The target is a FAS1-like dehydratase domain-containing protein from a Dehalococcoidia bacterium.

Target sequence: MSEKPIISDEFKDKTGVALELGVYEIEKGMLQKFARAIDDPNPLWETIAPPIFIVTIGGEQFGEKLITPMFQDGLLHGSTELEFFQPVRPGDKITVTGKIASIRERSRMAFVTFEISYTNQKHELVARCQQTMIAYHTEKAKND

Starting nanobody, numbered sequentially along the chain: EVQLVESGGGLVQAGGSLRLSCVASGINLSFNVLAWYRQPPGNERDWVATIVLMFTFYADSVKGRFTVSRDNAKNTLYLQMNSLEPEDTATYYCWDFNKDIWGQGTLVTVSS

This is the structural model for those sequences.
């Protein structure tokens, strides 16, 4: 039926395969900058990260290593689910790992769910994020 | 070359609406922390709104009137401004937290 897949077969074969996206040392300055960016001057954020801070790290590598190679055309951000398991503090070294959790193609769209895991220097999972992206062909791509 | 370009500014009457756009090139905005700031004439830049993934944060002065959003397919950040007041007159800038880069700004003038 479909002559041009939205997601190439090489990525479908990589479903479930974890890719290390980077290791990030958490610094007090990062937390202070983030607190200012959301206008939350709570002094607690000098000693512990606000939970959502974790999603600010590794995003560029996620984009470069997983998103850009996979999506050649239209892309929408569908949904985000976050789970927080342990606090993050200055001095922690967080390993960010990403994988393709699922790919589902329907009509002219592909629903790709990624799982992003955040693990500390003690090898404990501190957070997990699932992001569903929706890929599609734009009118320009259809006419090619 | 990494670039952020704002557009959509203009002259509008009090009570009106505008939608600002910030289009990125050379950088993928999808997972970055993005913000809108504004600089009223003769004043410093003030924070307006921030988006982290799907989560949004707003200055008290704009809460309920402004909405920040992004369209990853167009690599674009938006600011929908409703119920505009003369005090909203400013040059509006988009800012990428991760790369620490700013756009050139787009002027919004709200007449009484």
């Amino acid at each position: 039926m479909s002559e041009k897949p939205i997601i190439s077969d090489e990525f479908k074969d990589k479903t479930g395969v974890a890719l290390e996206l980077g290791v990030y040392e958490i610094e007090k300055g990062m937390l202070q900058k983030f607190a200012r960016a959301i206008d939350d001057p709570n002094p607690l954020w000098e000693t512990i990260a606000p939970p959502i801070f974790i999603v600010t790290i590794g995003g560029e590598q996620f984009g470069e290593k997983l998103i850009t190679p996979m999506f050649q055309d239209g892309l929408l951000h569908g949904s985000t689910e976050l789970e927080f398991f342990q606090p993050v503090r200055p001095g922690d070294k967080i390993t960010v790992t990403g994988k393709i959790a699922s790919i589902r193609e329907r009509s002219r769209m592909a629903f790709v769910t990624f799982e992003i895991s955040y693990t500390n220097q003690k090898h404990e999972l501190v957070a997990r994020c699932q992001q569903t992206m929706i890929a599609y062909h734009t009118e320009k791509a259809k006419n090619d | 070359e990494v670039q952020l370009v704002e557009s959509g500014g203009g002259l509008v009457q009090a009570g009106g609406s505008l939608r600002l756009s910030c289009v990125a090139s050379g950088i993928n905005l999808s997972f970055n922390v993005l913000a809108w700031y504004r600089q009223p004439p003769g004043n410093e830049r003030d924070w307006v709104a921030t988006i982290v993934l799907m989560f949004t944060f707003y200055a008290d002065s704009v809460k309920g009137r402004f909405t920040v959003s992004r369209d990853n397919a167009k690599n674009t950040l938006y600011l929908q401004m409703n119920s505009l007041e003369p005090e909203d007159t400013a040059t509006y800038y988009c800012w990428d937290f991760n790369k620490d880069i700013w756009g050139q700004g787009t002027l919004v003038t709200v007449s009484s």

All structures and outcomes here are computed rather than measured, with each change in binding reflecting how a structure prediction model rates that variant's interface.

## Candidate 1: position 53

Q: What does p.Leu53Lys do in the binder's CDR2?

A: It is expected to hurt. Leu53 rests against the target's helical Val55, whereas the lysine variant cannot be placed on the target with confidence. A charge may be unwelcome beside that nonpolar side chain, but there are no reliable new contacts to check. The starting design remains the running best.

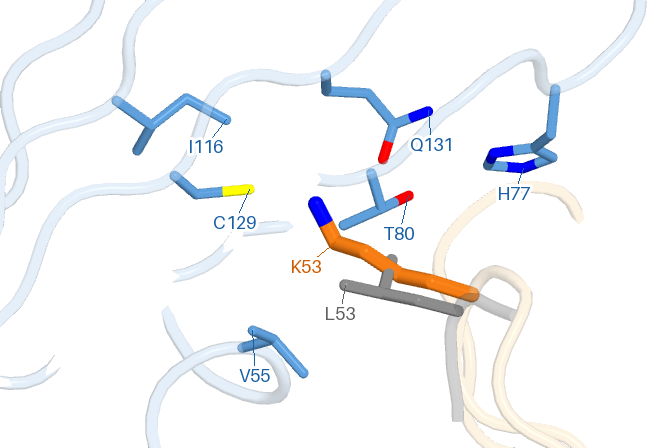
The p.Leu53Lys site near target Val55, His77 and Thr80, with the old side chain in gray, the new one in orange and target residues in blue. Only one of the repeated predictions is pictured each time, with dashes for its possible hydrogen bonds; some don't hold up in repeat predictions, and the text doesn't count them.

## Candidate 2: position 53

Q: How does p.Leu53Phe fare at the same site?

A: This mutation is expected to hurt too. The ring keeps target Val55 and reaches Thr80 and Cys129, and binder Asp100 gains a salt bridge to target Lys33. However, binder Val52 loses target Ile52, and binder Phe97 loses target Ala37. The bulkier group may win its contacts by unsettling others, so Leu53 stays.

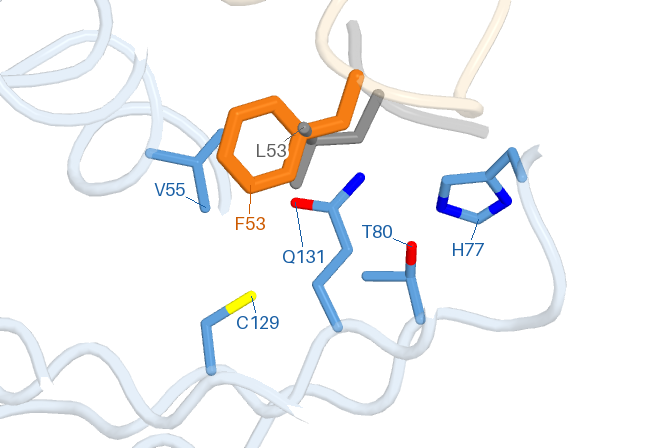
The p.Leu53Phe site with target Val55, Thr80 and Cys129.

## Candidate 3: positions 31 and 97

Q: What happens with p.Phe31Trp/p.Phe97Leu, in CDR1 and CDR3?

A: The pair is expected to make little difference. Trp31 keeps the old ring's contacts with target Gly59, Phe62, Ile67, Gln131 and Met133, adding Gly63 and His77. The smaller Leu97 holds on to target Lys33 but gives up Phe34, Ala37 and Thr56. Gain and loss might cancel, or neither may matter much. Neither mutation is kept.

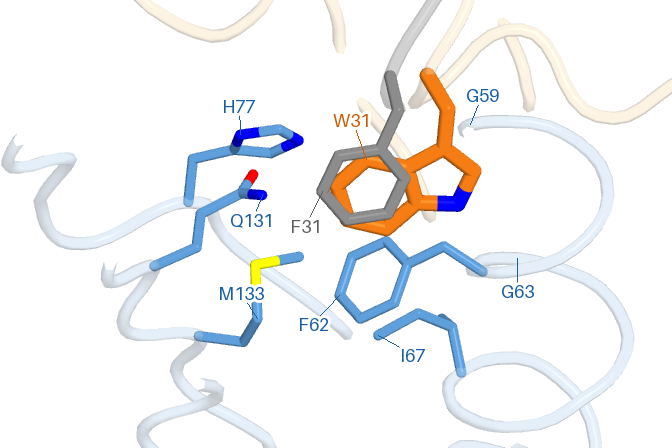
The p.Phe31Trp site with target residues including Phe62, Gly63, Ile67 and His77.

## Candidate 4: position 55

Q: What comes of p.Phe55Ile in CDR2?

A: Predicted binding is about unchanged. The binder's Phe55 spans target Ile52 in a helix and Leu82 in a strand. Isoleucine reaches only Ile52, and binder Val52 loses its own contact with that residue. A smaller hydrophobic group seems adequate here, but the running best keeps Phe55.

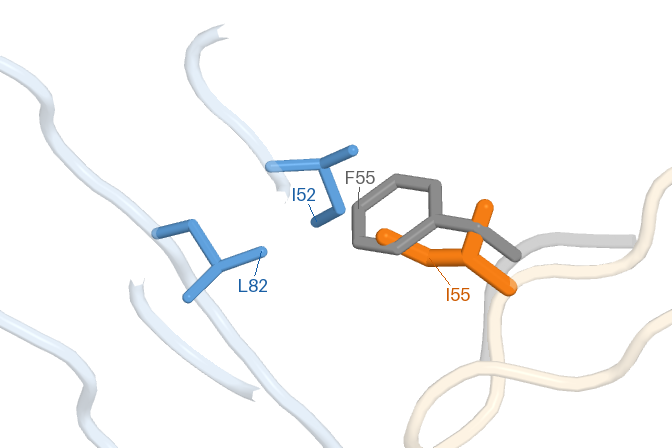
The p.Phe55Ile site with target Ile52 and Leu82.

## Candidate 5: positions 53 and 97

Q: What is the effect of p.Leu53Ala/p.Phe97Asp?

A: Together they are expected to hurt, and no dependable binding pose emerges. Alanine removes most of the side chain that met target Val55. Aspartate puts a charge where a ring lay against target Lys33, Phe34, Ala37 and Thr56. Lost nonpolar packing is a plausible cause, though the blame cannot be divided. Both are dropped.

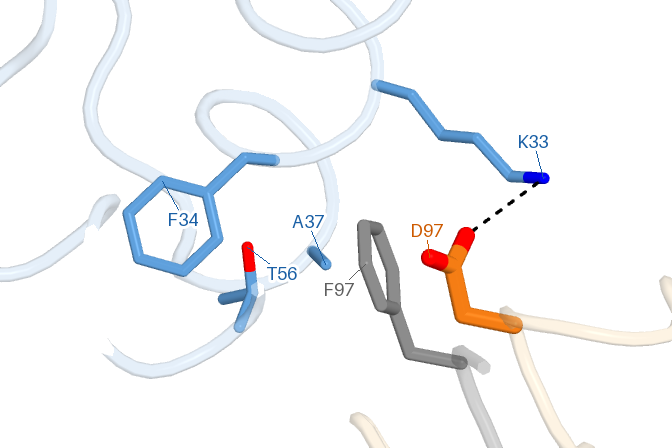
The p.Phe97Asp site with target Lys33, Phe34, Ala37 and Thr56.

## Candidate 6: position 98

Q: How does the design respond to p.Asn98Trp in CDR3?

A: This is expected to help a great deal. Asn98 offers only a hydrogen bond to the backbone of target Thr56. Tryptophan keeps it, also bonds to the Thr56 side chain, and packs against target Met30, Phe53, Thr56 and Ile57. The large indole probably fills a hydrophobic patch that asparagine left uncovered, while still serving as a hydrogen-bond donor.

Nearby, binder Val33 gains target Phe34, binder Phe97 trades target Ala37 for Phe53, and binder Asp100 forms a salt bridge with target Lys33. This candidate becomes the running best.

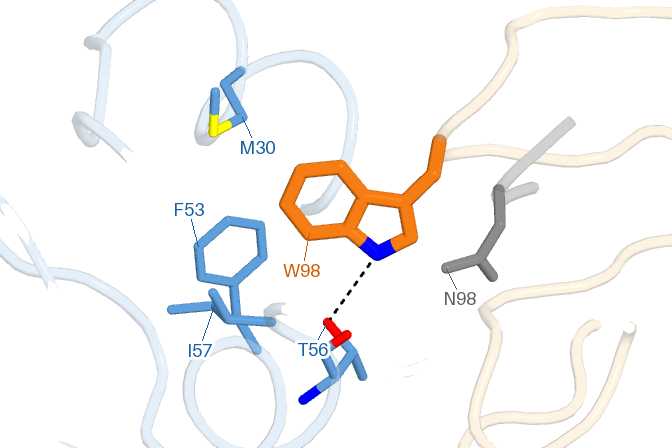
The p.Asn98Trp site with target Met30, Phe53, Thr56 and Ile57.

## Candidate 7: position 33

Q: With Trp98 in place, what does p.Val33Ser do in CDR1?

A: The swap is expected to hurt. Valine touches target Phe34 and Thr56, while serine retains only Thr56. Among other shifts, binder Met54 loses target Thr80 and binder Trp95 loses target Ala37, though binder Ser30 gains a backbone hydrogen bond to target His77. A small polar group is probably a poor partner for the Phe34 ring. Val33 stays.

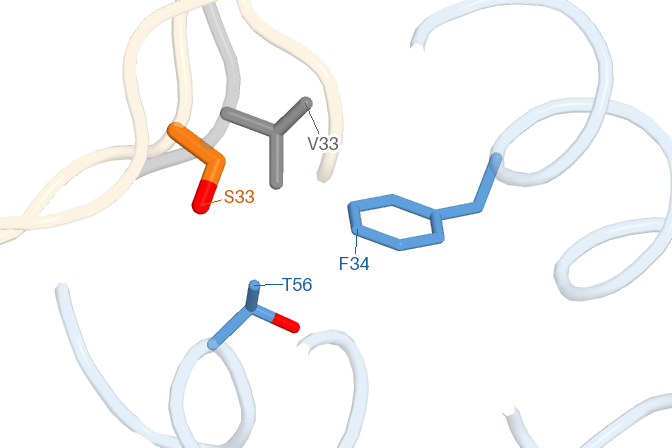
The p.Val33Ser site with target Phe34 and Thr56.

## Candidate 8: position 26

Q: Does p.Gly26Asp in CDR1 change anything?

A: It is expected to be neutral. Neither glycine nor aspartate makes lasting contact with the target, so the new charge has no evident partner. Binder Phe31 exchanges target Ile67 for Ile116 and Cys129 with no apparent net effect. The mutation is not carried forward.

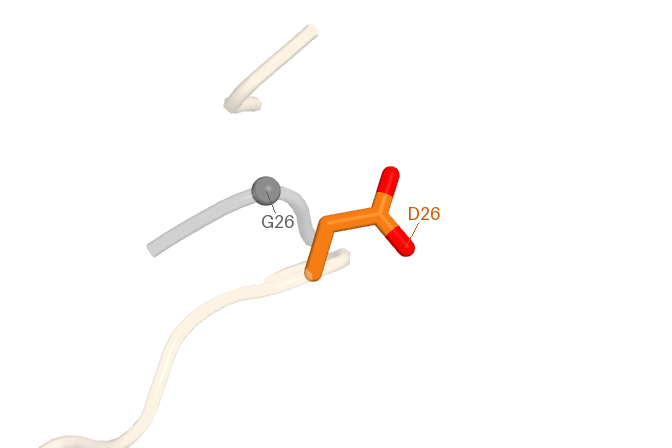
The p.Gly26Asp site, with no target residue close enough to be drawn.

## Candidate 9: position 27

Q: What about p.Ile27Asn, the next residue in CDR1?

A: Little change in binding is expected. Ile27 leans on target Glu60, and asparagine finds no steady partner. Binder Phe31, Leu53 and Trp95 also lose target Ile67, Val55 and Ala37, respectively. The contacts do not explain why these losses cost so little. The running best retains Ile27.

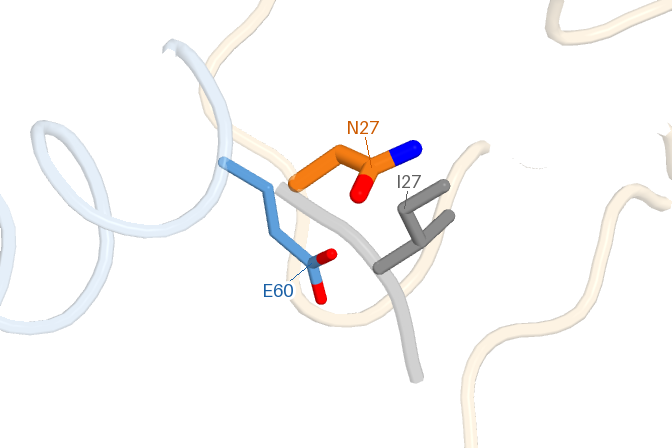
The p.Ile27Asn site with target Glu60.

## Candidate 10: position 31

Q: How does p.Phe31Asn in CDR1 turn out?

A: It is expected to help. In the running best, Phe31 lies against target Phe62, Ile67 and Gln131. Asparagine keeps Phe62, lets go of Ile67 and forms a hydrogen bond with Gln131, which sits in a strand. A compact amide may match that polar side chain better than a ring does, even with less packing. The design carrying Asn31 and Trp98 is the new running best.

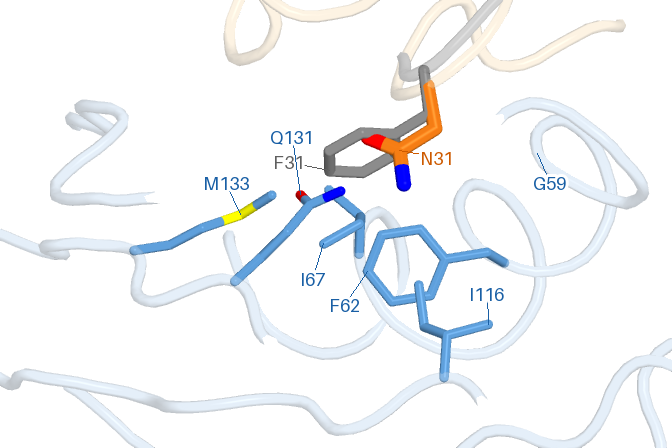
The p.Phe31Asn site with target residues including Phe62, Ile67 and Gln131.

## Candidate 11: positions 53 and 97

Q: What follows from p.Leu53Asn/p.Phe97Leu?

A: The combination is expected to hurt. Asn53 still meets target Val55, adds packing against Thr80, and hydrogen-bonds to Thr80 and Gln131. Leu97 keeps the same target partners as Phe97: Met30, Lys33, Phe34 and Phe53.

The contacts alone do not account for the setback. Burying an amide may cost more than its bonds repay, or leucine may fill the ring's space less well. Neither mutation is isolated, and neither is kept.

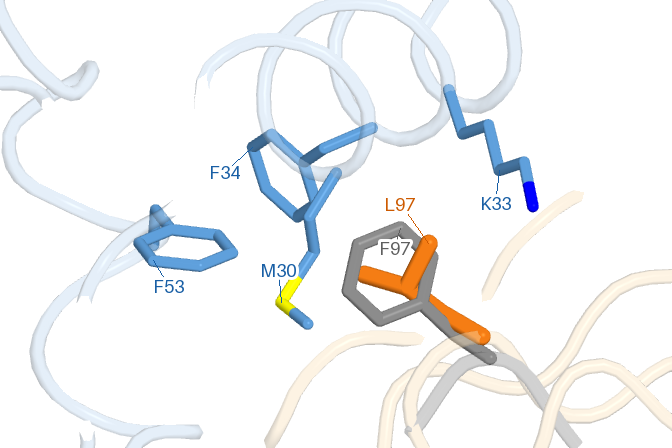
The p.Phe97Leu site with target Met30, Lys33, Phe34 and Phe53.

## Candidate 12: position 33

Q: What is the result of p.Val33Ile?

A: It is expected neither to help nor to hurt. Isoleucine keeps target Phe34 and Thr56 and extends to Phe53, while binder Phe97 gains a backbone hydrogen bond to target Lys33. However, binder Trp98 loses its packing and hydrogen bonds with target Thr56. The extra bulk may compete with tryptophan for room, offsetting the gains. Valine remains.

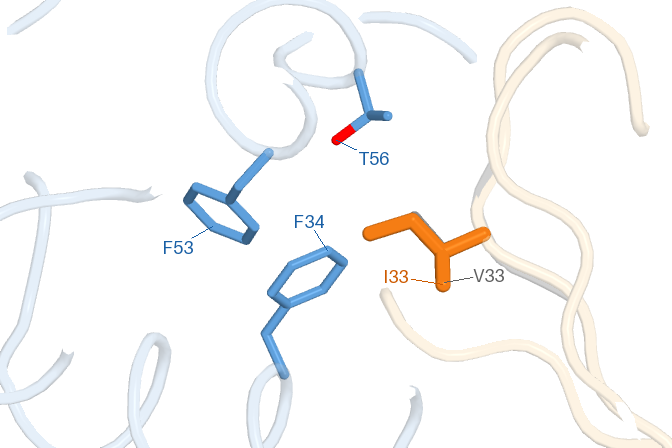
The p.Val33Ile site with target Phe34, Phe53 and Thr56.

## Candidate 13: position 30

Q: What does p.Ser30Phe do in CDR1?

A: The prediction stays about level. Serine only grazes target Gly59, Glu60, Gly63 and Ile67, whereas phenylalanine settles against Phe62, Ile67 and Met133. These hydrophobic neighbors suit a ring chemically, so the contacts leave the lack of gain unexplained. The running best is unchanged.

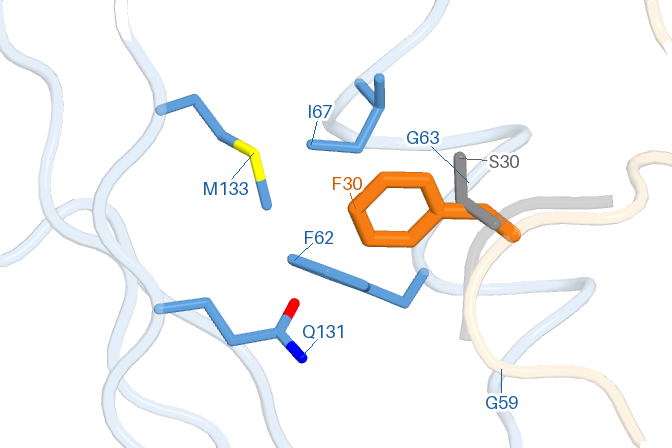
The p.Ser30Phe site with target residues including Phe62, Ile67 and Met133.

## Candidate 14: positions 31 and 57

Q: How does p.Asn31Gln/p.Phe57Tyr, in CDR1 and CDR2, compare?

A: No appreciable difference is expected. Gln31 preserves the contact with target Phe62 and the hydrogen bond to Gln131, and reaches Gly59 and Ile67 too. Tyr57 keeps target Ile38 but loses Ile52, and binder Leu53 slips off target Val55. Retaining an amide at one site and a ring at the other may explain the tolerance. The pair is set aside.

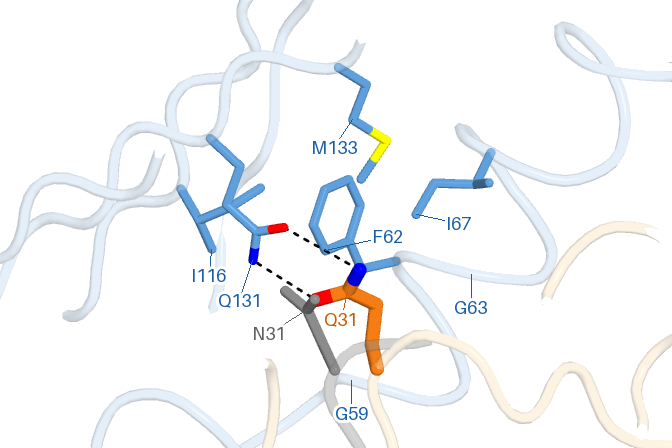
The p.Asn31Gln site with target residues including Gly59, Phe62, Ile67 and Gln131.

## Candidate 15: positions 30 and 99

Q: What happens with p.Ser30Phe/p.Lys99His, in CDR1 and CDR3?

A: These mutations together are expected to help. In place of serine's glancing contacts, Phe30 packs against target Gly63, Ile67, Leu75 and Met133. His99 replaces lysine's packing and salt bridge to target Glu60 with a hydrogen bond. Binder Asn28 gives up a hydrogen bond to target Thr68, instead resting on Glu60 and bonding to its backbone.

Phe30 alone was neutral on the same background, so His99 appears to matter, perhaps by letting CDR1 settle around Glu60. Whether it needs Phe30 is untested. Both mutations join the running best.

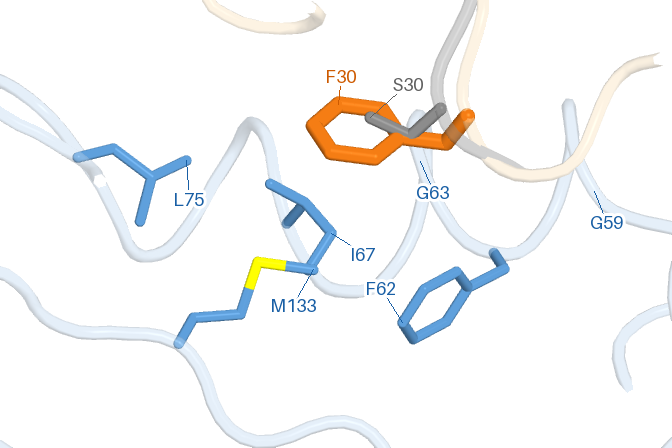
The p.Ser30Phe site with target residues including Gly63, Ile67, Leu75 and Met133.

## Candidate 16: positions 50 and 54

Q: What does p.Thr50Phe/p.Met54Asn do in CDR2?

A: It is expected to hurt badly. Thr50 sits against target Ala37 and hydrogen-bonds to its backbone. Phenylalanine, lacking the hydroxyl, loses both interactions and touches Ile38 instead. Asn54 replaces methionine's packing on target Thr80 with a hydrogen bond.

Further off, binder Val52 moves from target Phe34 to Thr56, and binder Asn28 loses target Glu60. A ring wedged into a snug site could displace the binder, but Asn54 may share the responsibility. Both mutations are discarded.

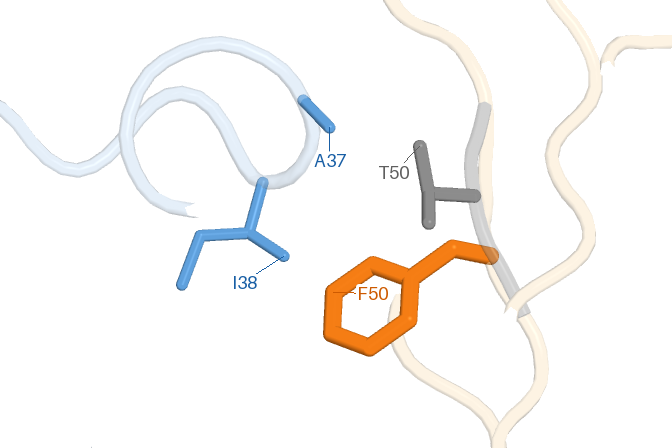
The p.Thr50Phe site with target Ala37 and Ile38.

## Candidate 17: position 26

Q: What effect does p.Gly26Leu have in CDR1?

A: Essentially none is expected. Leucine, like glycine, just brushes target Glu60. Taken with the aspartate result, this suggests a position too peripheral for its side chain to count. Gly26 stays.

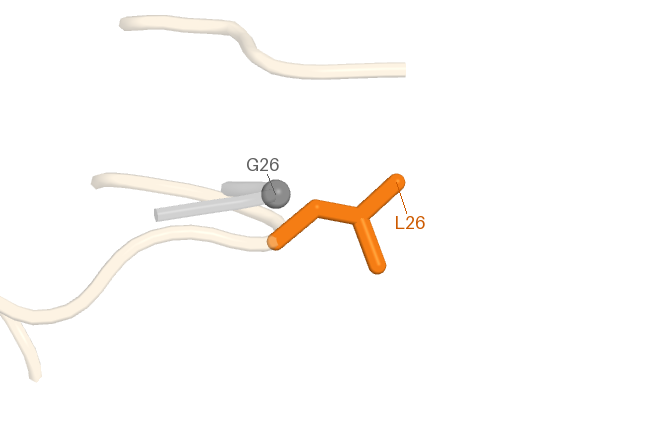
The p.Gly26Leu site, with no target residue near enough to be drawn.

## Candidate 18: position 57

Q: How does p.Phe57Val in CDR2 fare?

A: The substitution is expected to hurt. Phe57 packs against target Ile38, while valine only skims Ile38 and Asp39. Binder Trp47 also loses Ile38, binder Met54 loses target Thr80, and binder Asn28 trades its hydrogen bond to target Glu60 for one to Thr68. Valine is probably too short to cover Ile38, which tyrosine could still reach. Phe57 is retained.

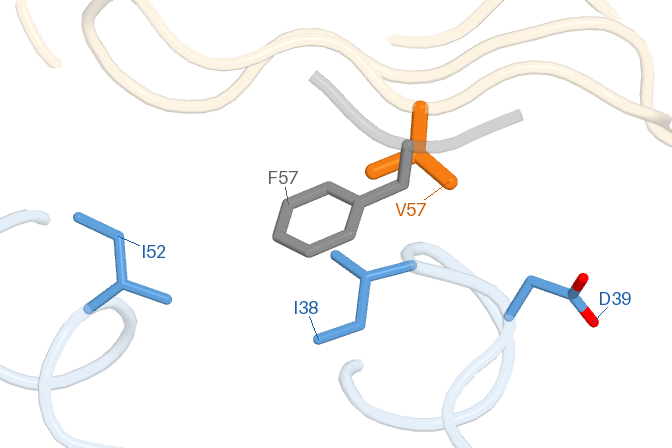
The p.Phe57Val site with target Ile38, Asp39 and Ile52.

## The overall best design

Candidate 15 finishes as the best design, carrying p.Ser30Phe/p.Phe31Asn/p.Asn98Trp/p.Lys99His. Its interface is modelled with confidence, and it is predicted to bind far better than the starting nanobody.

Final sequence: EVQLVESGGGLVQAGGSLRLSCVASGINLFNNVLAWYRQPPGNERDWVATIVLMFTFYADSVKGRFTVSRDNAKNTLYLQMNSLEPEDTATYYCWDFWHDIWGQGTLVTVSS

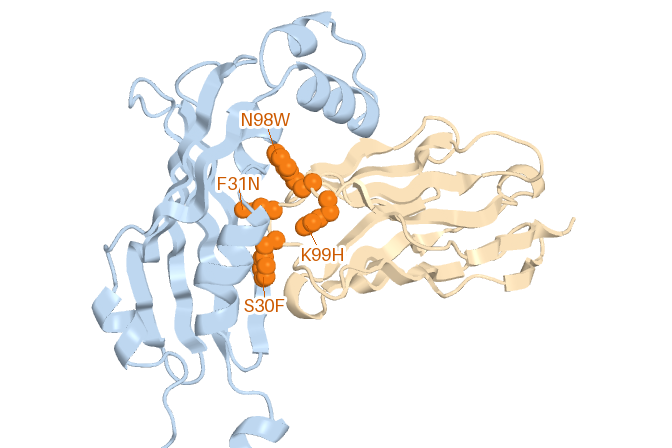
The whole final complex, with the target in pale blue, the binder in pale orange and side chains that differ from the start as orange spheres.

## What this target wants from a binder

Above all, the predictions favor a large aromatic side chain that can donate a hydrogen bond at binder position 98, where tryptophan covers target Met30, Phe53, Thr56 and Ile57. Beside it, binder Phe97 meets target Met30, Lys33, Phe34 and Phe53. Position 33 suits a branched hydrophobic residue, valine or isoleucine, against target Phe34.

In CDR2, they favor leucine at 53 against target Val55, since every candidate that replaced it fared worse, and a ring at 57 over target Ile38. Binder Thr50, which joins framework Trp47 in bonding to the backbone of target Ala37, appears worth preserving.

Around target Phe62 and Gln131, the preference is for a hydrogen-bonding amide at binder position 31. Binder Phe30, against target Ile67, Leu75 and Met133, is favored in combination with His99, which bonds to target Glu60. Binder positions 26, 27 and 55 tolerate the changes tried but gain nothing from them.

The predictions argue against lysine or a ring at binder position 53, serine at 33 and valine at 57. They also disfavor the pairs p.Leu53Ala/p.Phe97Asp, p.Leu53Asn/p.Phe97Leu and especially p.Thr50Phe/p.Met54Asn. Overall, they favor filling the target's hydrophobic patches and pairing its polar groups without disturbing neighboring contacts.